# Side-chain swaps in a nanobody against YoeB

The target was the bacterial putative mRNA interferase YoeB.

Target sequence: MAYHLDFTDQAKEDISKHQKAGTKTVLKKMLSFFEEIIEHPYTGTGKPEPLKHNLSGLWSRRISKEHRLIYEVRDNIVYILSAYGHYL

Starting nanobody, numbered sequentially along the chain: QLQLVESGGGLVQAGGSMRLSCAASGFTDILYMGWHRQAPGKQRELVAKIYDGVETYDDSVKGRFTISRDNTKNTVYLQMNSLKVEDTAVYYCAALAFSGTILSLYWGQGTQVTVSS

The two are predicted to dock like this:
């Protein structure tokens, strides 16, 4: 069973910022992450890793030096929380 | 209703050409569209996808297949040239698209392409 990706308002805004910036390599990488997360949220490209301490339960993938994808896996839903900057 | 409808499949001789079409309806935001195929006894695999004019191809079809999109009709096409028997498969249209806040990969019903020698 594939996962469903549910985007917060913040995350959708973050995608829009990347689209407006026209940074095609960033957009292509994020799309690749979404494809992977639908099938296997804990593995793939972008060095998926669990966050620690007060962010325990969240996961991170590296989009670029400046940007991370932050998400939370609950059952068969992956909540996409942020895709711009370093989310803490 | 969210739909992806393929057309254009059938029987063709090796070396021949065929054009597949896929019309998308009911989607609010489509991030990309593309084609996958599944040969008997094999896993479904990417053939080609197109995002914002950028085309990506599997190595096995590069130089022979061309993907294109008509944004006014939300339709994607796959032009298949120099067809080989190994290209025989069910071809599925795919779209990575939003329905509200949910991003999912949607699939068409598939269209059979059979290449005879």

Every structure and every effect on binding described here was computed, and none was measured.

## 1. L96I

The first swap, L96I, changed a CDR3 leucine that only grazed target L31, E35 and I38. Computed against the parent (the best design so far, here the starting nanobody), it was negative for binding.

The design had no reliable predicted pose, so contacts could not explain the loss. Isoleucine branches closer to the backbone than leucine, which may have fitted poorly here. The parent was kept.

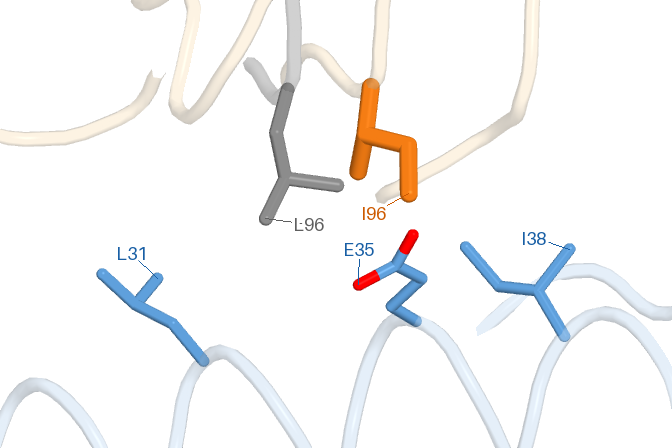
L96I beside target L31, E35 and I38, with the old side chain in gray, the new one in orange and target residues in blue. Only one of the repeated predictions is pictured each time, with dashes for its possible hydrogen bonds; the discussion ignores those that don't recur across predictions.

## 2. L103Q

CDR3 residue L103 made a backbone-to-backbone hydrogen bond with target L5, and its side chain lay against target L5, F7 and F34. Once L103Q was made, the predicted interaction was severely undermined.

The nanobody could no longer be placed with confidence. Glutamine can offer the same backbone bond, so the likelier problem was a polar amide in a hydrophobic patch. Leucine stayed.

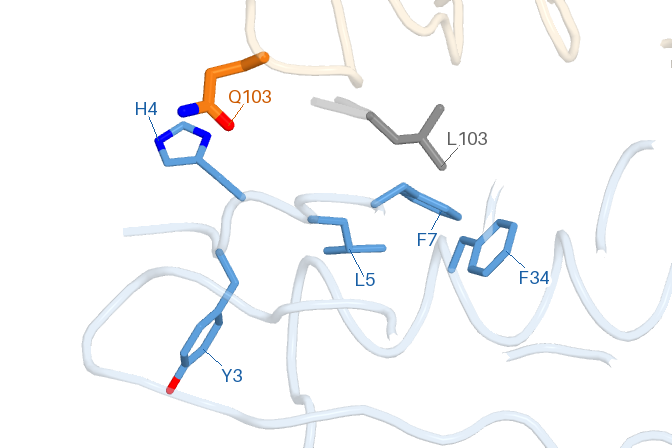
L103Q laid onto the parent's pose, with target Y3, H4, L5, F7 and F34.

## 3. V54L

In CDR2, V54 just reached target K24. With V54L applied, predicted binding was enhanced.

Leucine rested against K24 more fully. A lysine has a hydrocarbon stretch beneath its charged tip, and the longer side chain probably made better use of it. This design became the parent.

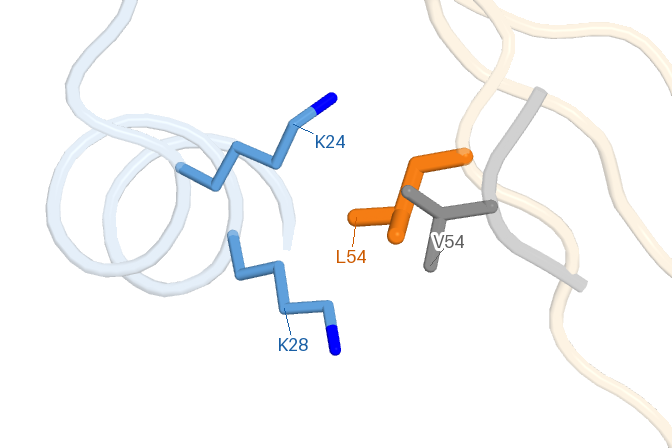
V54L with target K24 and K28.

## 4. T28F

The swap T28F put an aromatic ring at a CDR1 position that had no lasting contact with the target. Compared with the parent, the computed result was about flat for binding.

Phenylalanine found no steady partner either, which suggested that the position lay outside the interface. The parent was unchanged.

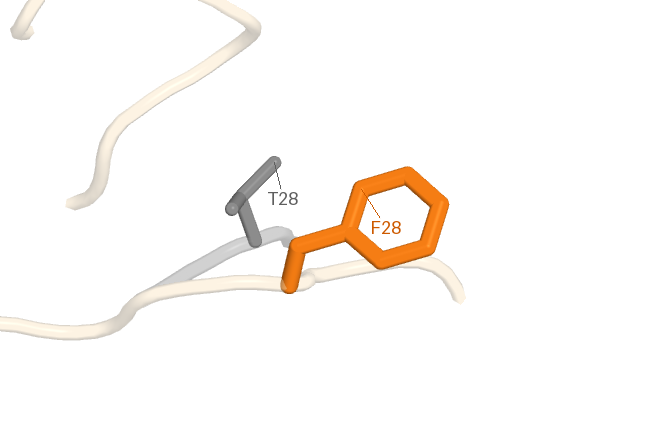
T28F, with no target residue near enough to be drawn.

## 5. K49V, L96W and L103T

In the parent, K49 of CDR2 formed a salt bridge with target E35. In CDR3, L96 leaned on target F34, and L103 held its backbone bond and hydrophobic patch. Once all three swaps were made, the modelled interaction was greatly weakened.

No trustworthy pose emerged. The lost charge, the bulky tryptophan and the small, polar threonine were each plausible causes, but their effects could not be separated. None was retained.

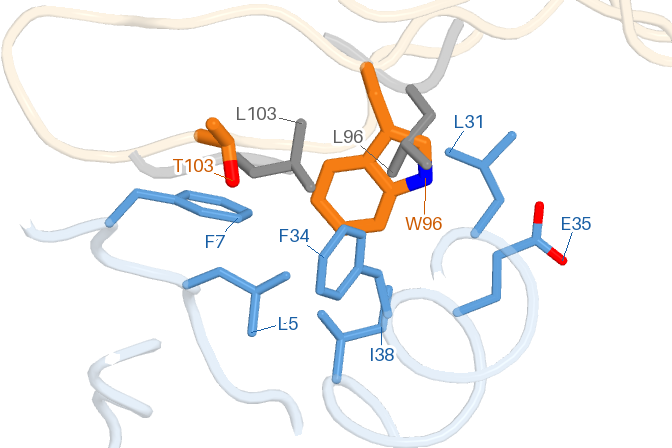
L103T and L96W with target L5, F7, L31, F34, E35 and I38.

## 6. T56I

T56 in CDR2 had no consistent contact with the target. With T56I applied, predicted binding was roughly maintained.

Isoleucine did settle against target K28. A contact with a flexible lysine at the margin may simply have been worth little in this case. The parent kept its threonine.

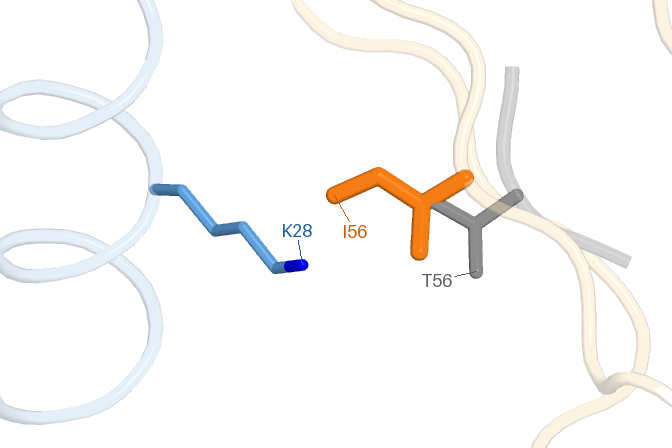
T56I with target K28.

## 7. Y32V and D52E

Y32 in CDR1 lay against target L31 and E35 and hydrogen-bonded to the latter, while D52 in CDR2 had no steady partner. Computed against the parent, Y32V with D52E was positive for binding.

V32 kept only the contact with target L31, and E52 brushed target Q19. The tyrosine's hydrogen bond was apparently dispensable, but the contacts did not explain the gain, and neither swap could be credited alone. Both passed into the new parent.

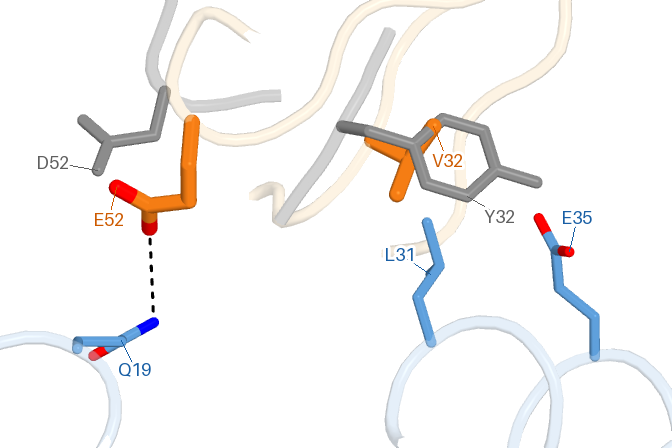
Y32V and D52E with target Q19, L31 and E35.

## 8. L96P, F98S and S104E

All three swaps fell in CDR3. L96 lightly touched target L31, E35 and I38, F98 sat against target F7 and K12, and S104 hydrogen-bonded to target H4. Once the swaps were made, the predicted interaction deteriorated sharply.

The pose became uncertain. Proline could have distorted the backbone, serine lacked the ring that met target F7, and glutamate may have been too long for the bond to target H4. Any of these might have mattered, and the design was dropped.

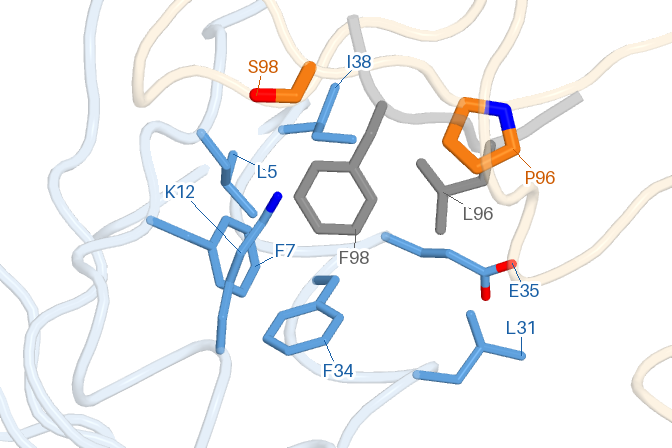
L96P and F98S laid onto the parent's pose, with target L5, F7, K12, L31, F34, E35 and I38.

## 9. Y51L and L103I

Y51 in CDR2 covered target L27 and L31, while L103 in CDR3 bonded to the backbone of target L5 and nestled among L5, F7 and F34. With Y51L and L103I applied, expected binding was greatly reduced.

No dependable placement was found. Both new residues were hydrophobic, which suggested that shape mattered too, whether through the missing ring at 51 or the branch near the backbone at 103. The parent stood.

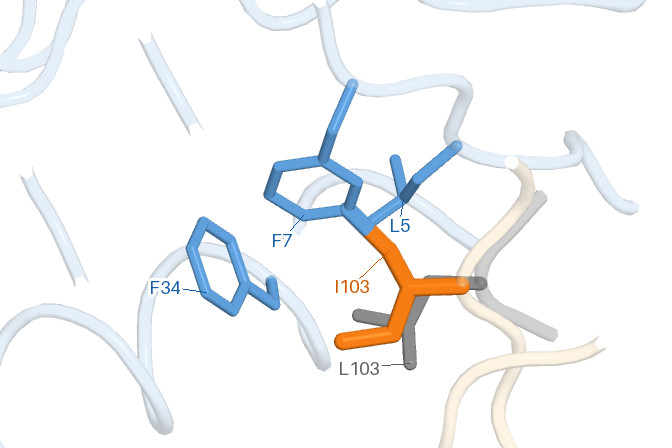
L103I with target L5, F7 and F34.

## 10. K49M and E52H

These CDR2 swaps replaced K49, the salt-bridge partner of target E35, and E52, which skimmed target Q19. Relative to the parent, the computed outcome was strongly negative for binding.

M49 lay against target L31 and H52 against target Q19. Elsewhere, binder Y51 gained a hydrogen bond to target Q19, and binder L105 met target I38. These additions probably failed to repay the lost salt bridge, although E52H may have shared the blame. Neither swap was kept.

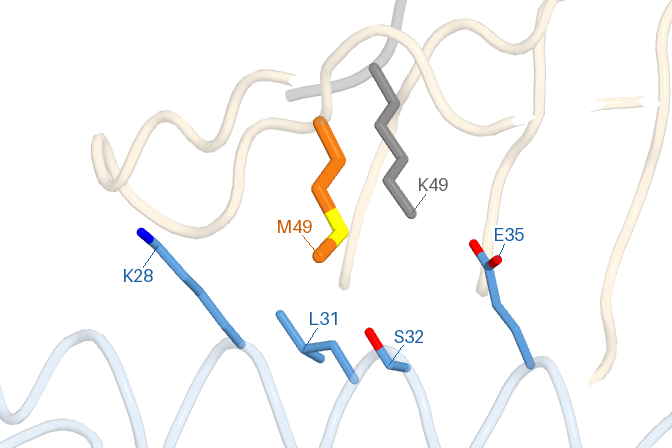
K49M with target K28, L31, S32 and E35.

## 11. F98I, T101I and I102N

In CDR3, F98 contacted target F7 and K12, and I102 rested on target D6. Binder T101 hydrogen-bonded to that aspartate and paired its backbone with that of target F7. Once the three swaps were made, the modelled interaction was badly undermined.

The complex had no convincing pose. Removing the ring at 98 or the nonpolar surface at 102 could have loosened the loop, as could changing T101, but no single cause was isolated. The parent remained.

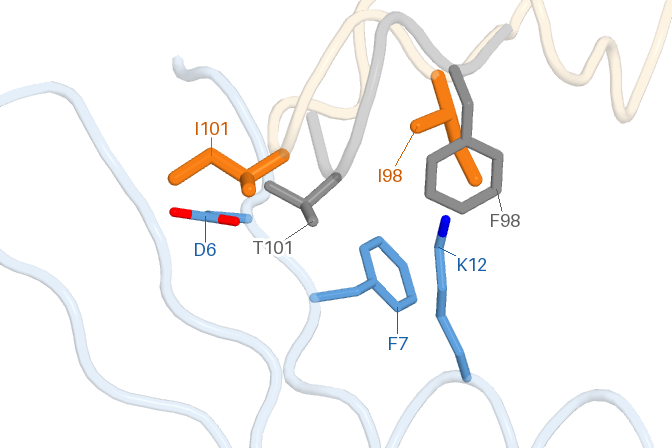
T101I and F98I laid onto the parent's pose, with target D6, F7 and K12.

## 12. T28F, G53E and L103M

Neither T28 in CDR1 nor G53 in CDR2 engaged the target steadily, whereas L103 in CDR3 occupied the patch of target L5, F7 and F34. With these three swaps applied, predicted binding was enhanced.

M103 preserved that packing and the backbone bond to target L5, while F28 and E53 found no stable partners. Binder K49 and Y51 gained hydrogen bonds to target S32 and Q19, respectively, and binder L96 pressed against target E35.

Flexible, nonpolar methionine may have let the interface settle more closely. T28F had been about neutral alone, but L103M and G53E were never separated, so the credit remained open. All three entered the new parent.

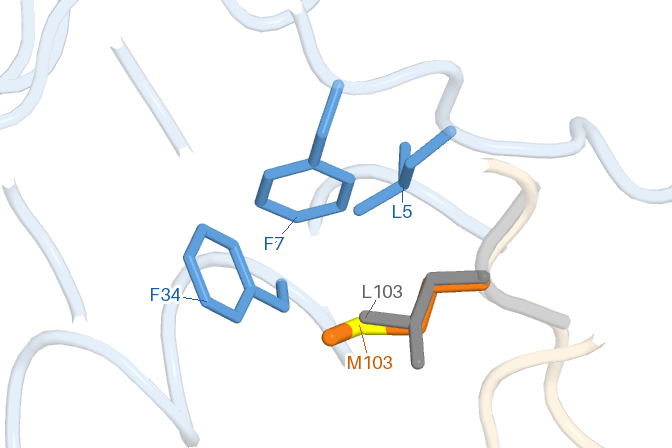
L103M with target L5, F7 and F34.

## 13. M103F

M103F placed a ring where the CDR3 methionine met target L5, F7 and F34 and bonded to the L5 backbone. Computed against the parent, it was heavily negative for binding.

No pose could be assigned with confidence. Since leucine and methionine both suited the site, phenylalanine was probably too broad or rigid, despite its aromatic neighbors. Methionine was retained.

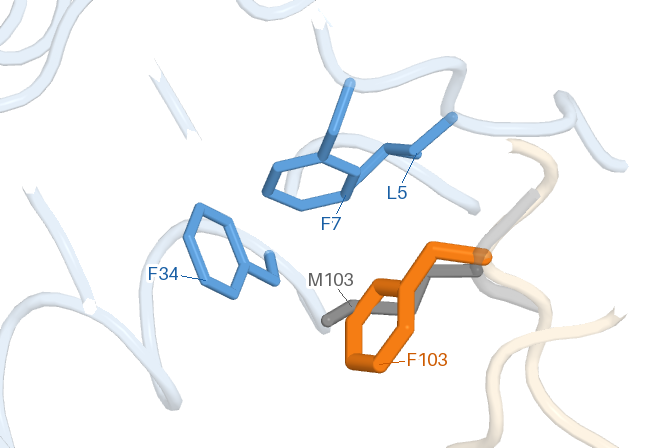
M103F with target L5, F7 and F34.

## 14. I102Y

I102 in CDR3 touched only target D6. Once I102Y was made, the predicted interaction was strengthened.

Tyrosine spread across target strand residues H4, D6 and I77, while binder T101 lost its hydrogen bond to target D6 and its backbone bond with target F7. The ring's wider coverage seemingly outweighed those losses. This design became the parent.

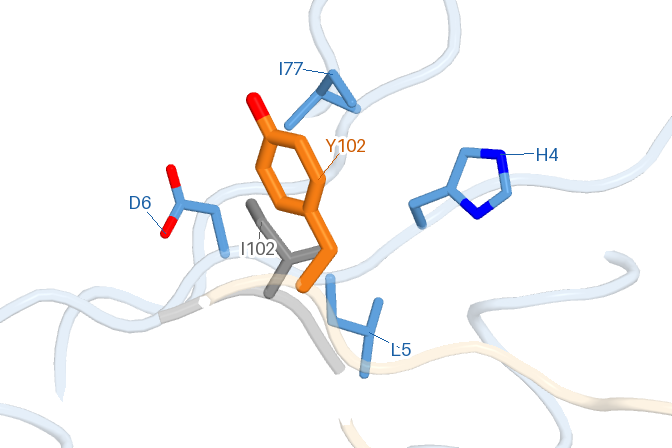
I102Y with target H4, L5, D6 and I77.

## 15. K49Y, L96Y and F98M

K49 in CDR2 hydrogen-bonded to target S32 and paired with the charge of target E35. In CDR3, L96 also lay against E35, and F98 against target F7. With the three swaps applied, expected binding fell steeply.

The predicted placement was unreliable. The tyrosines may have crowded the target helix while leaving E35 without its countercharge, and methionine may have been a poor substitute for the ring at 98. Their shares were unresolved, and the parent was kept.

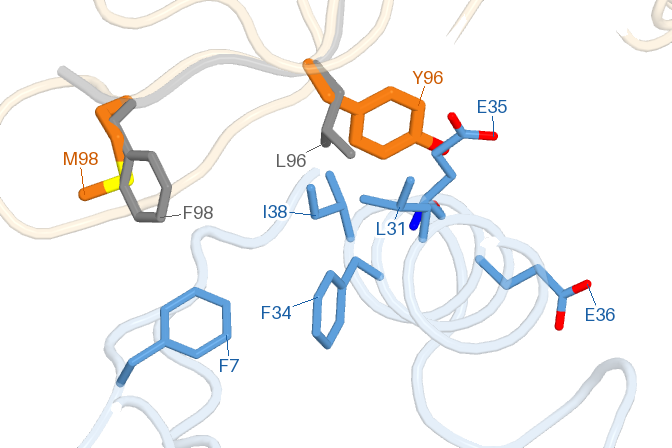
L96Y and F98M laid onto the parent's pose, with target F7, L31, F34, E35, E36 and I38.

## 16. Y102H

Y102H changed the CDR3 tyrosine that covered target H4, D6 and I77. Set against the parent, the computed outcome was strongly negative for binding.

Histidine still touched target H4 and hydrogen-bonded to the backbone of target L5, but no longer covered D6 or I77. Binder T101 recovered its bonds to target D6 and F7, and binder L31 met target L31. A likely reading was that this position rewarded nonpolar surface, which isoleucine supplied in part and tyrosine more broadly, but the small polar ring supplied poorly. Tyrosine stayed.

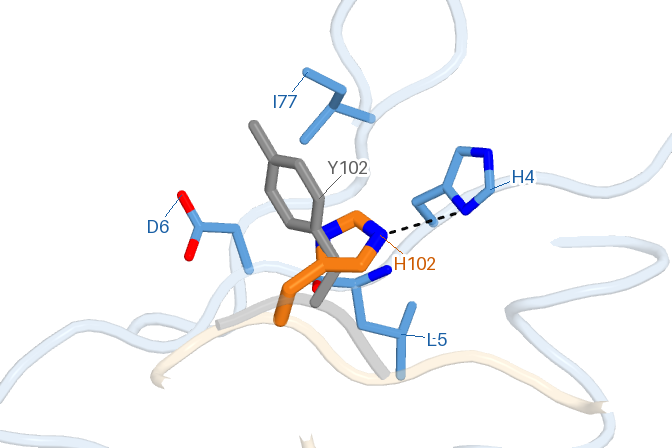
Y102H with target H4, L5, D6 and I77.

## What the predictions favored

Design 14 was the best overall and was predicted to bind far better than the start. It carried T28F, Y32V, D52E, G53E, V54L, I102Y and L103M, and its interface was modelled with confidence.

Final sequence: QLQLVESGGGLVQAGGSMRLSCAASGFFDILVMGWHRQAPGKQRELVAKIYEELETYDDSVKGRFTISRDNTKNTVYLQMNSLKVEDTAVYYCAALAFSGTYMSLYWGQGTQVTVSS

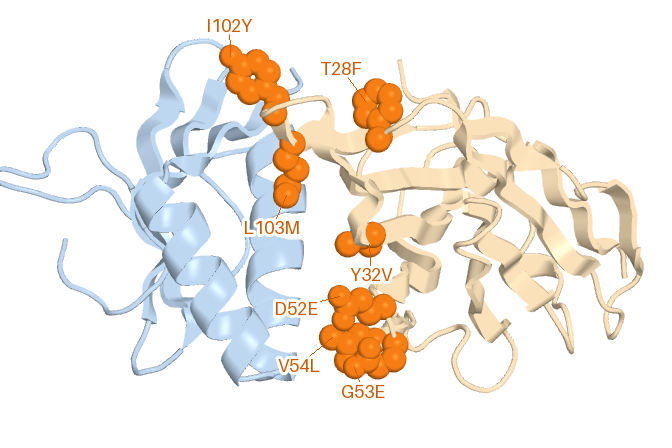
The final complex, with the target in pale blue, the binder in pale orange and side chains that differ from the start as orange spheres.

The predictions favored a CDR3 that followed the target's strand and filled the patch of L5, F7 and F34. Binder position 103 called for leucine or methionine, and position 102 did best with a tyrosine spanning target H4, D6 and I77. Around them, binder F98 met target F7, S104 bonded to target H4, L96 lay against target E35, and L105 covered target I38 and E39.

Along the target's helical face, the favored design kept binder K49 paired with target E35 and S32. It also placed V32 and Y51 against target L31, and used leucine at 54 to reach target K24.

The clearest things to avoid, each tested alone, were glutamine or phenylalanine at binder position 103, histidine at 102 and isoleucine at 96. Every design that replaced K49 or F98 also had much weaker predicted binding, though always with other swaps present. Extra hydrogen bonds were a poor guide, and the predictions appeared to favor well-fitted nonpolar surface beside an intact salt bridge.